# An antibody Fv against chorismate mutase

The starting design was an antibody Fv modelled against a chorismate mutase from unclassified Acidobacteriota.

Target sequence: MSEFDGWRKRIDEIDQQLVKLLNERSKCAVEIGHLKKTVNMPAWQPEREGEILRNVVKSNHGPLDDAAIRRLFERIIDEARALERHAMEGGGSREKE

Starting design: VH: QVQLKESGPGLVAPSQSLSITCTVSGFSPRSYVDNWVRQPPGKGLEWLGMIFEDGSTSYNSALKSRLSISKDNSKSQVFLKMNSLHTDDTARYYCARFGRVDHNYWGQGTTLTVSS VL: DIQMTQSPASLSASVGETVTITCRASGNINDTLAWYQQKQGKSPQLLVYYADFLADGVPSRFSGSGSGTQYSLKINSLQPEDFGSYYCQHVSSKGLTFGGGTKLEIK

Backbone model:
């Protein structure tokens, strides 16, 4: 089982980087939410969603196919929109300390 | 799964006002906008307006003076009101919840007939 | 406001044929365009979003294309269940705009 352990350890390391990058992205979403509040812009932005999905598909080199990348980023966008909405409602926390 | 159901008066006289209720049930997207769309018999789809989660609205500019969209989040209901009805307002009226670009949910629609 | 001009208004075709429906926007919409199918007496059903992304569960014989102000829906090898009405729709945070529709009938 050492060969499995080697691959699983590499996955665990990659997962830590994924969590870090998702939270870096989420900090941007919080700041976008604050900006949307100041200009009375709604959180629901289909124009930007479509741009994101096309950009990530263009960056895809596999082994995930384009449909898989779209599904993953659709979920990421959903969570980001929730953070934007929370920030727009004047949520007390902009960042944990 | 989101489900939407419209309910309205069915038949209304000209010059009166329309009130239609959309009741939303089931799991909703984390971010969404609710829309009203109508379809006259044998004709195409016409967007009427939308209401965002915060209660702000946007309307079809040709109909804006006669439309009002509101909601009651505690009852999971969205309301369409239309004033000064005329026979051209005869149509099937749909409510639709749009979440992600690829996720929208439509009610079955309710028929309004405007007739003297 | 963006206007959508859809053509043709009606189209007759046989099972097995390939058809193309077009939409022209009055200004650049940056691919924020959807295609819907509507069967008689039913609600519209999404086929394509963001110009060329196929919605989940939609057969691969459907495809969208275009950019800027010109967009198309192509249906390869028509099946009996494909007959009905089709609408393009510009999707925007300011509102939705439908094309006039295309009625696809069996020849």
């Amino acid at each position: 089982m050492s060969e499995f352990d080697g691959w699983r350890k590499r996955i665990d390391e990659i997962d830590q980087q994924l969590v870090k990058l998702l939270n870096e992205r989420s900090k941007c979403a919080v700041e976008i939410g604050h900006l949307k509040k100041t200009v009375n812009m709604p959180a629901w932005q289909p124009e930007r969603e479509g741009e994101i999905l096309r950009n990530v598909v263009k960056s895809n080199h596999g082994p995930l196919d384009d449909a898989a990348i779209r599904r993953l980023f659709e979920r990421i966008i959903d969570e980001a929109r929730a953070l934007e909405r929370h920030a727009m409602e004047g949520g007390g926390s902009r960042e944990k300390e | 799964q989101v489900q939407l159901k419209e309910s309205g008066p069915g038949l209304v006289a000209p010059s009166q006002s329309l009130s239609i209720t959309c009741t939303v049930s089931g799991f909703s997207p984390r971010s969404y906008v609710d829309n009203w769309v109508r379809q006259p018999p044998g004709k195409g789809l016409e967007w009427l307006g939308m209401i965002f989660e915060d209660g702000s609205t946007s309307y079809n500019s040709a109909l804006k003076s006669r439309l009002s969209i509101s909601k009651d989040n505690s009852k999971s209901q969205v309301f369409l009101k239309m004033n000064s009805l005329h026979t051209d307002d005869t149509a099937r009226y749909y409510c639709a919840r749009f979440g992600r670009v690829d996720h929208n949910y439509w009610g079955q629609g309710t028929t309004l007939t405007v007739s003297s | 406001d963006i206007q959508m001009t859809q053509s043709p208004a009606s189209l007759s075709a046989s099972v097995g044929e390939t058809v193309t429906i077009t939409c022209r926007a009055s200004g650049n919409i940056n691919d924020t365009l959807a295609w819907y199918q509507q069967k008689q007496g039913k609600s519209p059903q999404l086929l394509v979003y963001y110009a060329d992304f196929l919605a989940d569960g939609v057969p691969s014989r459907f495809s969208g294309s275009g950019s800027g102000t010109q967009y198309s829906l192509k249906i390869n090898s028509l099946q009996p269940e494909d007959f009905g009405s089709y609408y393009c729709q510009h999707v925007s945070s300011k509102g939705l705009t439908f094309g006039g529709g295309t009625k696809l009938e069996i020849k």

Numbering runs sequentially along each chain. Antibody residues carry the label VH or VL, and unlabelled residues belong to the target. All structures were computed, and every change in binding reflects a model's assessment of the predicted interface rather than a measurement.

The Fv sat across a loop, P42 to Q45, and the helical surfaces beside it. VH V33, VH F52 and VH F98 gathered around W44, while the first two heavy-chain CDRs reached the stretch from D78 to R85. CDR-H3 approached the acidic E49, E74 and D78, and the light chain covered P46 to R54 and extended to R70.

## The edges near R54 and E79

Step 1 made the swap VL D31H, and predicted affinity increased. The aspartate in CDR-L1 had formed a salt bridge with R54; the histidine hydrogen-bonded to that arginine and packed against it. Nearby, VL Y50 gained contacts with P46, E49 and L53, although CDR-H3 loosened at E49 and D78. A ring lying against arginine may have served better than charge pairing alone. This became the best design so far.

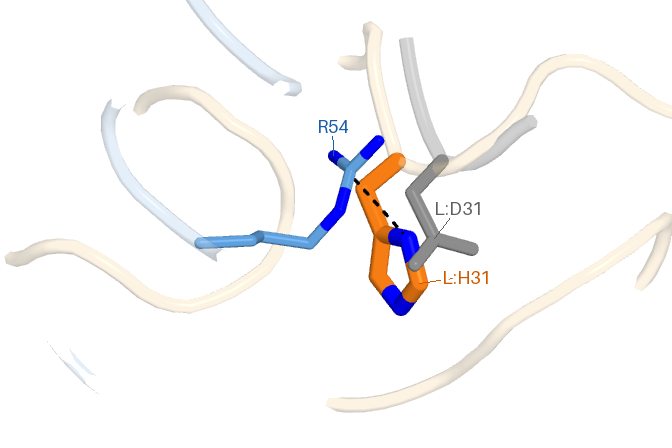
VL D31H beside R54, with the old side chain in gray, the new one in orange and target residues in blue. Here and below, any dashes link polar atoms that lie close in one sampled model; only those that persist from model to model count as bonds in the text.

Step 2 tried VH R30N, which left predicted affinity about the same. The CDR-H1 arginine had paired with E79 but also lain near the like-charged R75. Asparagine gave up both and hydrogen-bonded to D78, perhaps an even trade. The swap was not kept.

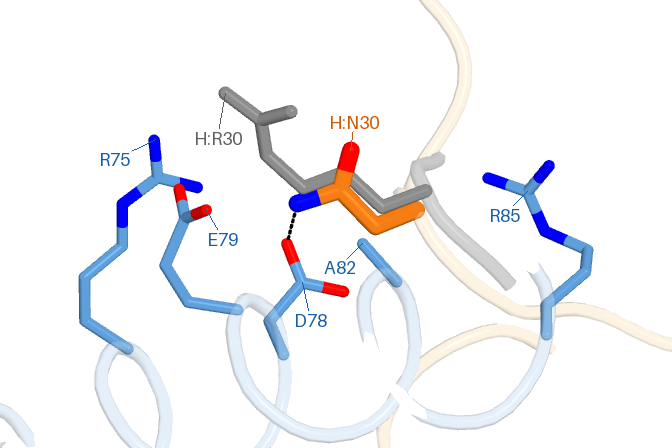
VH R30N with R75, D78, E79, A82 and R85.

## The W44 loop and its surroundings

Step 3 combined VH R30P+V33I+F52Y+F98Y, with no appreciable predicted effect. The proline rested on D78 and E79 without a salt bridge, and the isoleucine packed on W44 as valine had. VH Y52 kept P42 but lost W44, which VH Y98 only grazed. Elsewhere, VH R100 regained its salt bridge with D78. Gains and losses may have cancelled, and the set was dropped.

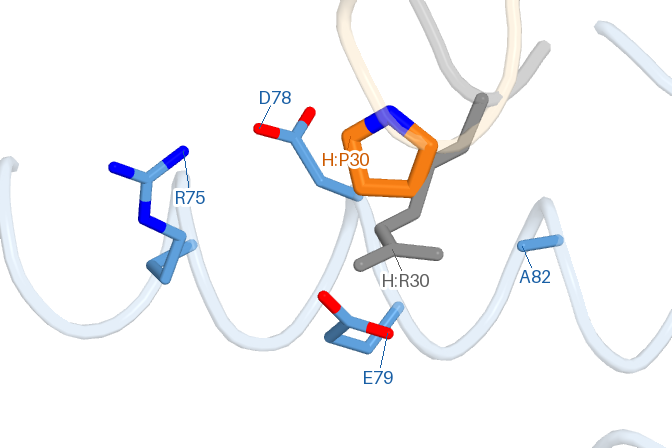
VH R30P with R75, D78, E79 and A82.

For step 4, VH F52Y+E53Q+G99V with VL Y50V, the predicted effect was positive. This time VH Y52 spread across P42, A43 and W44. VH Q53 replaced a salt bridge to R85 with a hydrogen bond, and the backbone at VH position 99 bonded to R81 instead of W44. The smaller VL V50 surrendered the tyrosine's contacts with P46, E49 and L53, settling on G50 and R54, while VH V101 returned to E49. This step could not apportion credit among the swaps, and all were carried into the new best design so far.

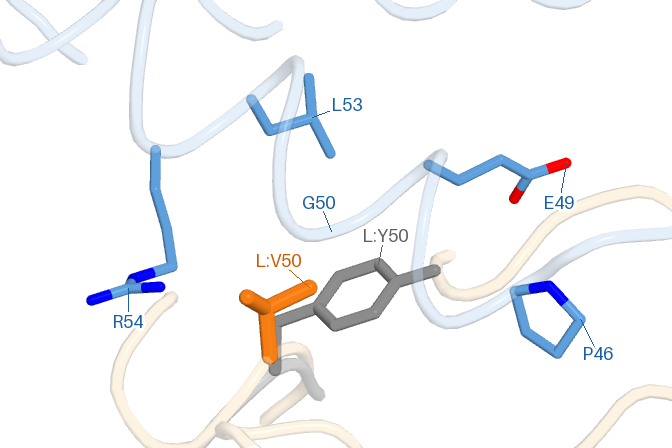
VL Y50V with P46, E49, G50, L53 and R54.

## The contacts at R54 and E74

Step 5, VL H31F, produced essentially no change in predicted affinity. Phenylalanine packed on R54 but could not make the histidine's hydrogen bond. That suggested that ring packing mattered more here than the bond. Histidine stayed.

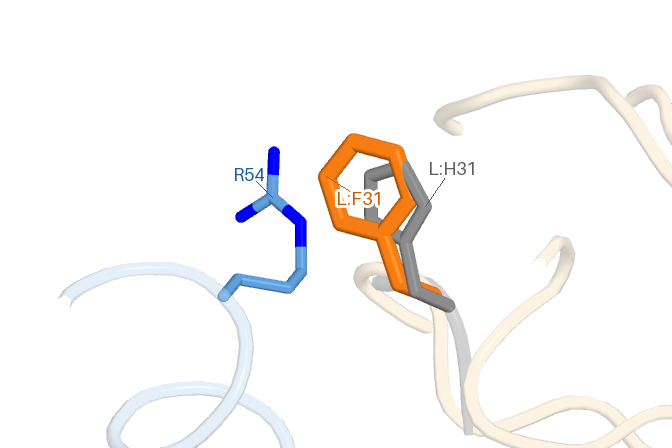
VL H31F beside R54.

With VH D102S in step 6, predicted affinity increased. The CDR-H3 aspartate had pressed against E74, placing negative charges together, whereas serine offered that glutamate a hydrogen bond. VH R30 also shifted its salt bridge from D78 to E79. Relief of repulsion was the likeliest explanation, and the serine joined the best design so far.

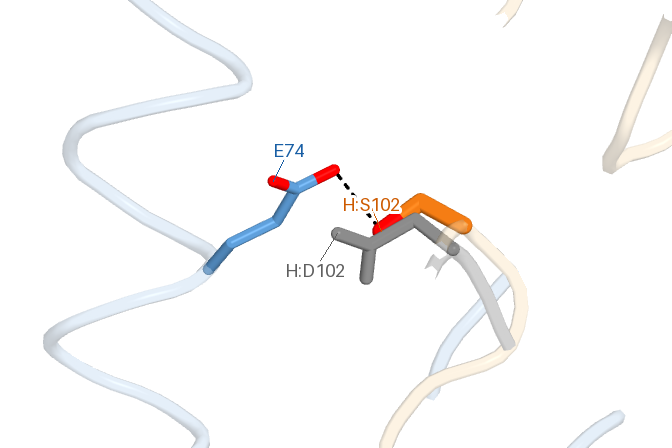
VH D102S beside E74.

## The helix from E74 to R85

Step 7 introduced VH S31D+F98Y+R100K with VL S93T, and predicted affinity decreased sharply. VH D31 formed a salt bridge with R85, but VH Q53 lost its hold on that residue. VH K100 kept the salt bridge to D78 without the arginine's packing on E74 and D78. VH Y98 still met W44, and VL T93 lay against Q45 and P46 where serine had touched P42. The lost packing may have outweighed the new charge pair, though no swap could be singled out. The set was discarded.

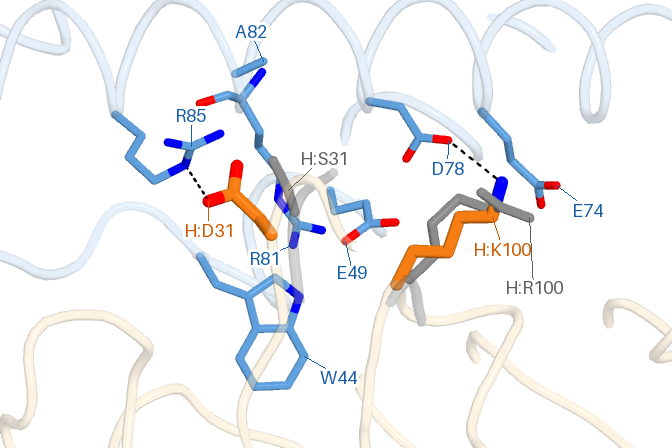
VH R100K and VH S31D, with target residues including E74, D78, R81 and R85.

Step 8 brought in VH R30K+Y32R+Y52W with VL Y49N, and the predicted effect was strongly negative. The model could not place this Fv reliably, so its new contacts could not be read. The swaps replaced the partner of E79, the tyrosine covering P42 to W44, and the framework tyrosine bonded to R70 and E74. They also put a positive charge at a position that had brushed R81. Any of these might have contributed, and none was kept.

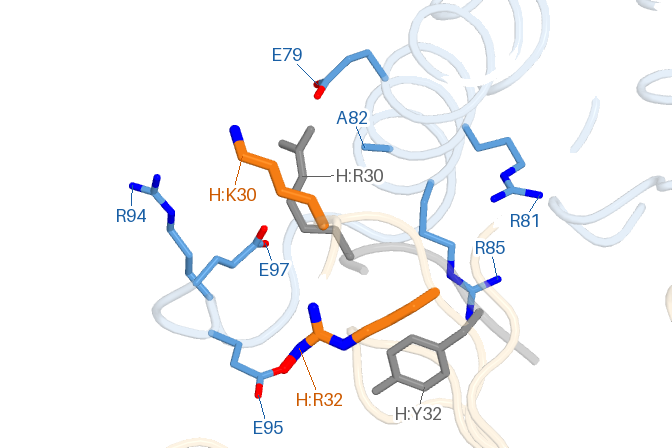
VH R30K and VH Y32R, with target residues including E79, R81, A82 and R85.

In step 9, VH S102G left predicted affinity roughly level. Glycine made no steady contact with the target, so the serine's hydrogen bond to E74 appeared dispensable. The benefit in step 6 had therefore probably come from removing the aspartate. Serine was retained.

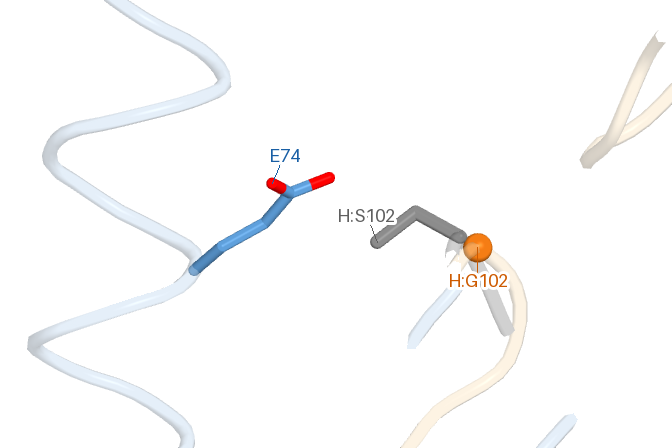
VH S102G beside E74.

## The loop from P42 to P46 and the contact at R85

Step 10 tested VH Y52W alone, and predicted affinity decreased. Tyrosine had covered P42, A43 and W44, but tryptophan reached only P42, from which VL S93 and VL K94 withdrew. The larger ring seemed to fit this loop poorly and may have contributed to the result of step 8. Tyrosine stayed.

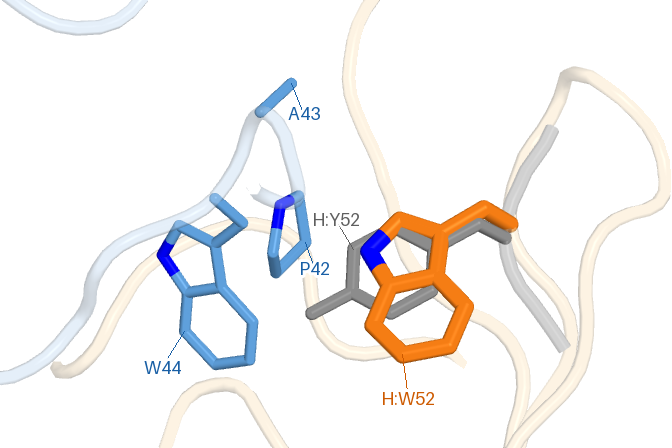
VH Y52W with P42, A43 and W44.

Step 11 restored the starting glutamate through VH Q53E, and the predicted effect was negative. Both side chains packed on R85, with a salt bridge now replacing the glutamine's hydrogen bond. These contacts did not explain the loss, although a charged group can cost more to strip of water than its pairing repays. Glutamine was kept, and the comparison supported it as a contributor to step 4.

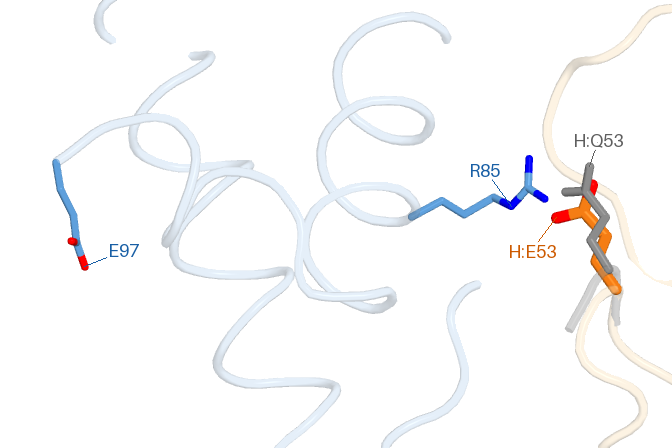
VH Q53E with R85 and E97.

Predicted affinity also decreased with VH V33W in step 12. The tryptophan packed on W44 as valine had, but VH F98 lost W44 and VL K94 lost P42. The extra bulk probably displaced its neighbours, and valine remained.

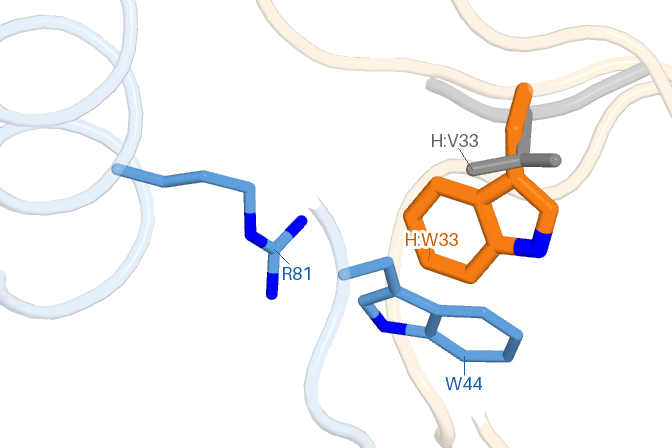
VH V33W with W44 and R81.

Step 13, VL S92T, was neutral in its predicted effect. Both serine and threonine lay at the fringe of W44 and P46, leaving the added methyl group in CDR-L3 little to do. The swap was not adopted.

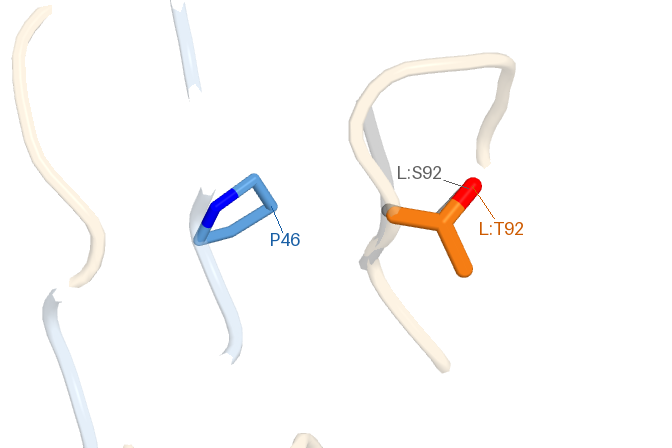
VL S92T near P46.

## The charged helical surfaces

Step 14 joined VH Y32D+Q53K to VL N30H+H31L, and predicted affinity decreased steeply. VH D32 gained salt bridges with R81 and R85, while VH K53, now sharing the charge of R85, scarcely touched it. VL H30 and VL L31 packed on E47 and R54 respectively, without their predecessors' hydrogen bonds. Repulsion at R85 and the lost bonds were plausible causes, but could not be separated. The set was dropped.

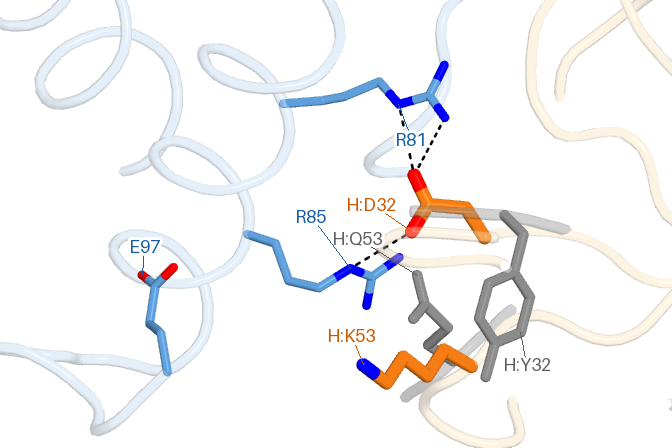
VH Q53K and VH Y32D with R81, R85 and E97.

In step 15, VH R100K+V101H+S102R with VL T32V had a large negative predicted effect. VH K100 still paired with D78, and VH R102 added a salt bridge to E74. VH H101 packed on P46 and E49, exchanging the valine's backbone bond to E49 for a bond to the P46 backbone. VL V32 touched E47 as threonine had, while contacts with V57 and P42 disappeared elsewhere. The bulkier CDR-H3 may have unsettled the fit, though the contacts gave no clear cause. These swaps were left behind.

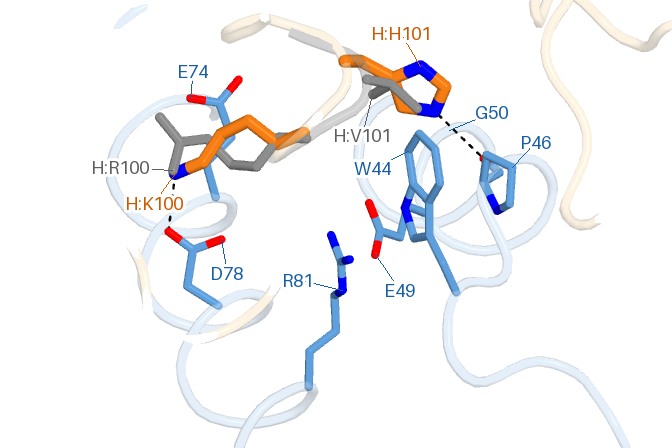
VH R100K and VH V101H, with target residues including P46, E49, E74 and D78.

Step 16 tried VH R30Y, and predicted affinity held about steady. Tyrosine packed on D78, giving up the salt bridge to E79 and the backbone bond to R85. As in step 2, the arginine's charge seemed unnecessary, but with nothing gained it stayed.

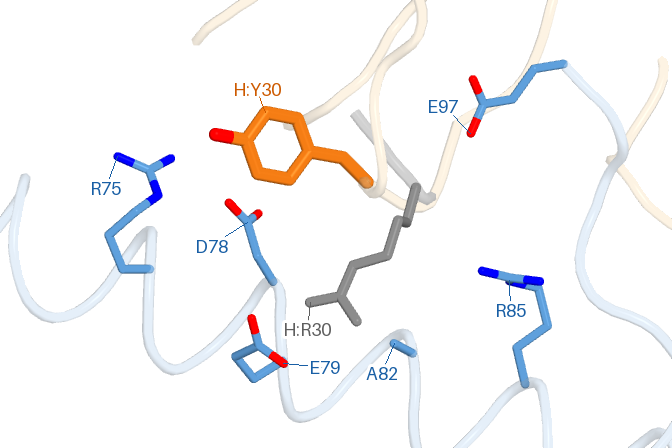
VH R30Y, with target residues including D78, E79 and R85.

After VH S102N in step 17, predicted affinity decreased. Asparagine hydrogen-bonded to E74 just as serine had, but VH R30 moved from E79 and R85 toward D78 and R75, and VL K94 lost P42. Since glycine had been tolerated and aspartate disfavored, limited room was a reasonable inference. Serine was kept.

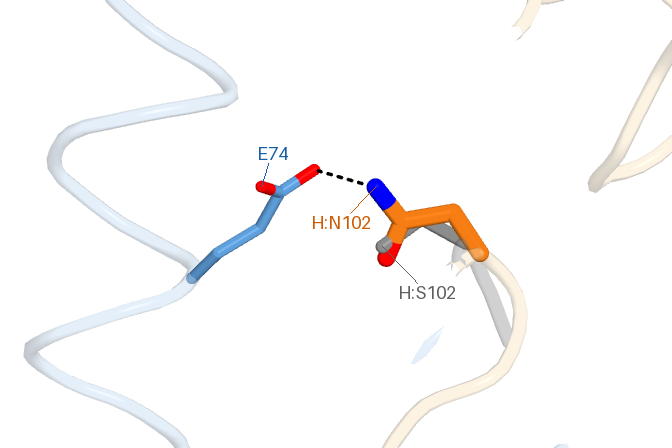
VH S102N beside E74.

## What the target wants from a binder

The best design overall came from step 6 and carried VH F52Y+E53Q+G99V+D102S with VL D31H+Y50V. Its predicted binding was far better than that of the start, with moderate confidence in the modelled interface.

Final design: VH: QVQLKESGPGLVAPSQSLSITCTVSGFSPRSYVDNWVRQPPGKGLEWLGMIYQDGSTSYNSALKSRLSISKDNSKSQVFLKMNSLHTDDTARYYCARFVRVSHNYWGQGTTLTVSS VL: DIQMTQSPASLSASVGETVTITCRASGNINHTLAWYQQKQGKSPQLLVYVADFLADGVPSRFSGSGSGTQYSLKINSLQPEDFGSYYCQHVSSKGLTFGGGTKLEIK

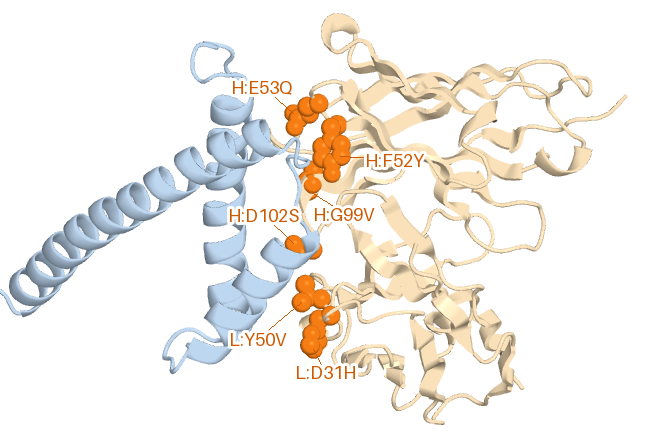
The final complex, with the target in pale blue, the Fv in pale orange and side chains that differ from the start as orange spheres.

The predictions favor close packing on the P42 to W44 loop, supplied here by VH Y52, VH F98 and the compact VH V33, and they disfavor tryptophan at VH 33 or VH 52. Opposite R54 they favor a ring, histidine or phenylalanine, at VL 31. Opposite R85 they favor neutral glutamine over glutamate at VH 53, and beside E74 a very small, uncharged residue, serine or glycine, at VH 102.

VH R100, VH V101 and VL Y49 also carried the modelled interface, at D78, E49 and R70 and their neighbours. They were changed only within unfavorable combinations, so keeping them is prudent, though their individual worth is unknown. VH 30 tolerated varied side chains, and VL 92 accepted threonine. Across this highly charged surface, the predictions favor a good fit without like-charge clashes over adding salt bridges wherever a partner is available.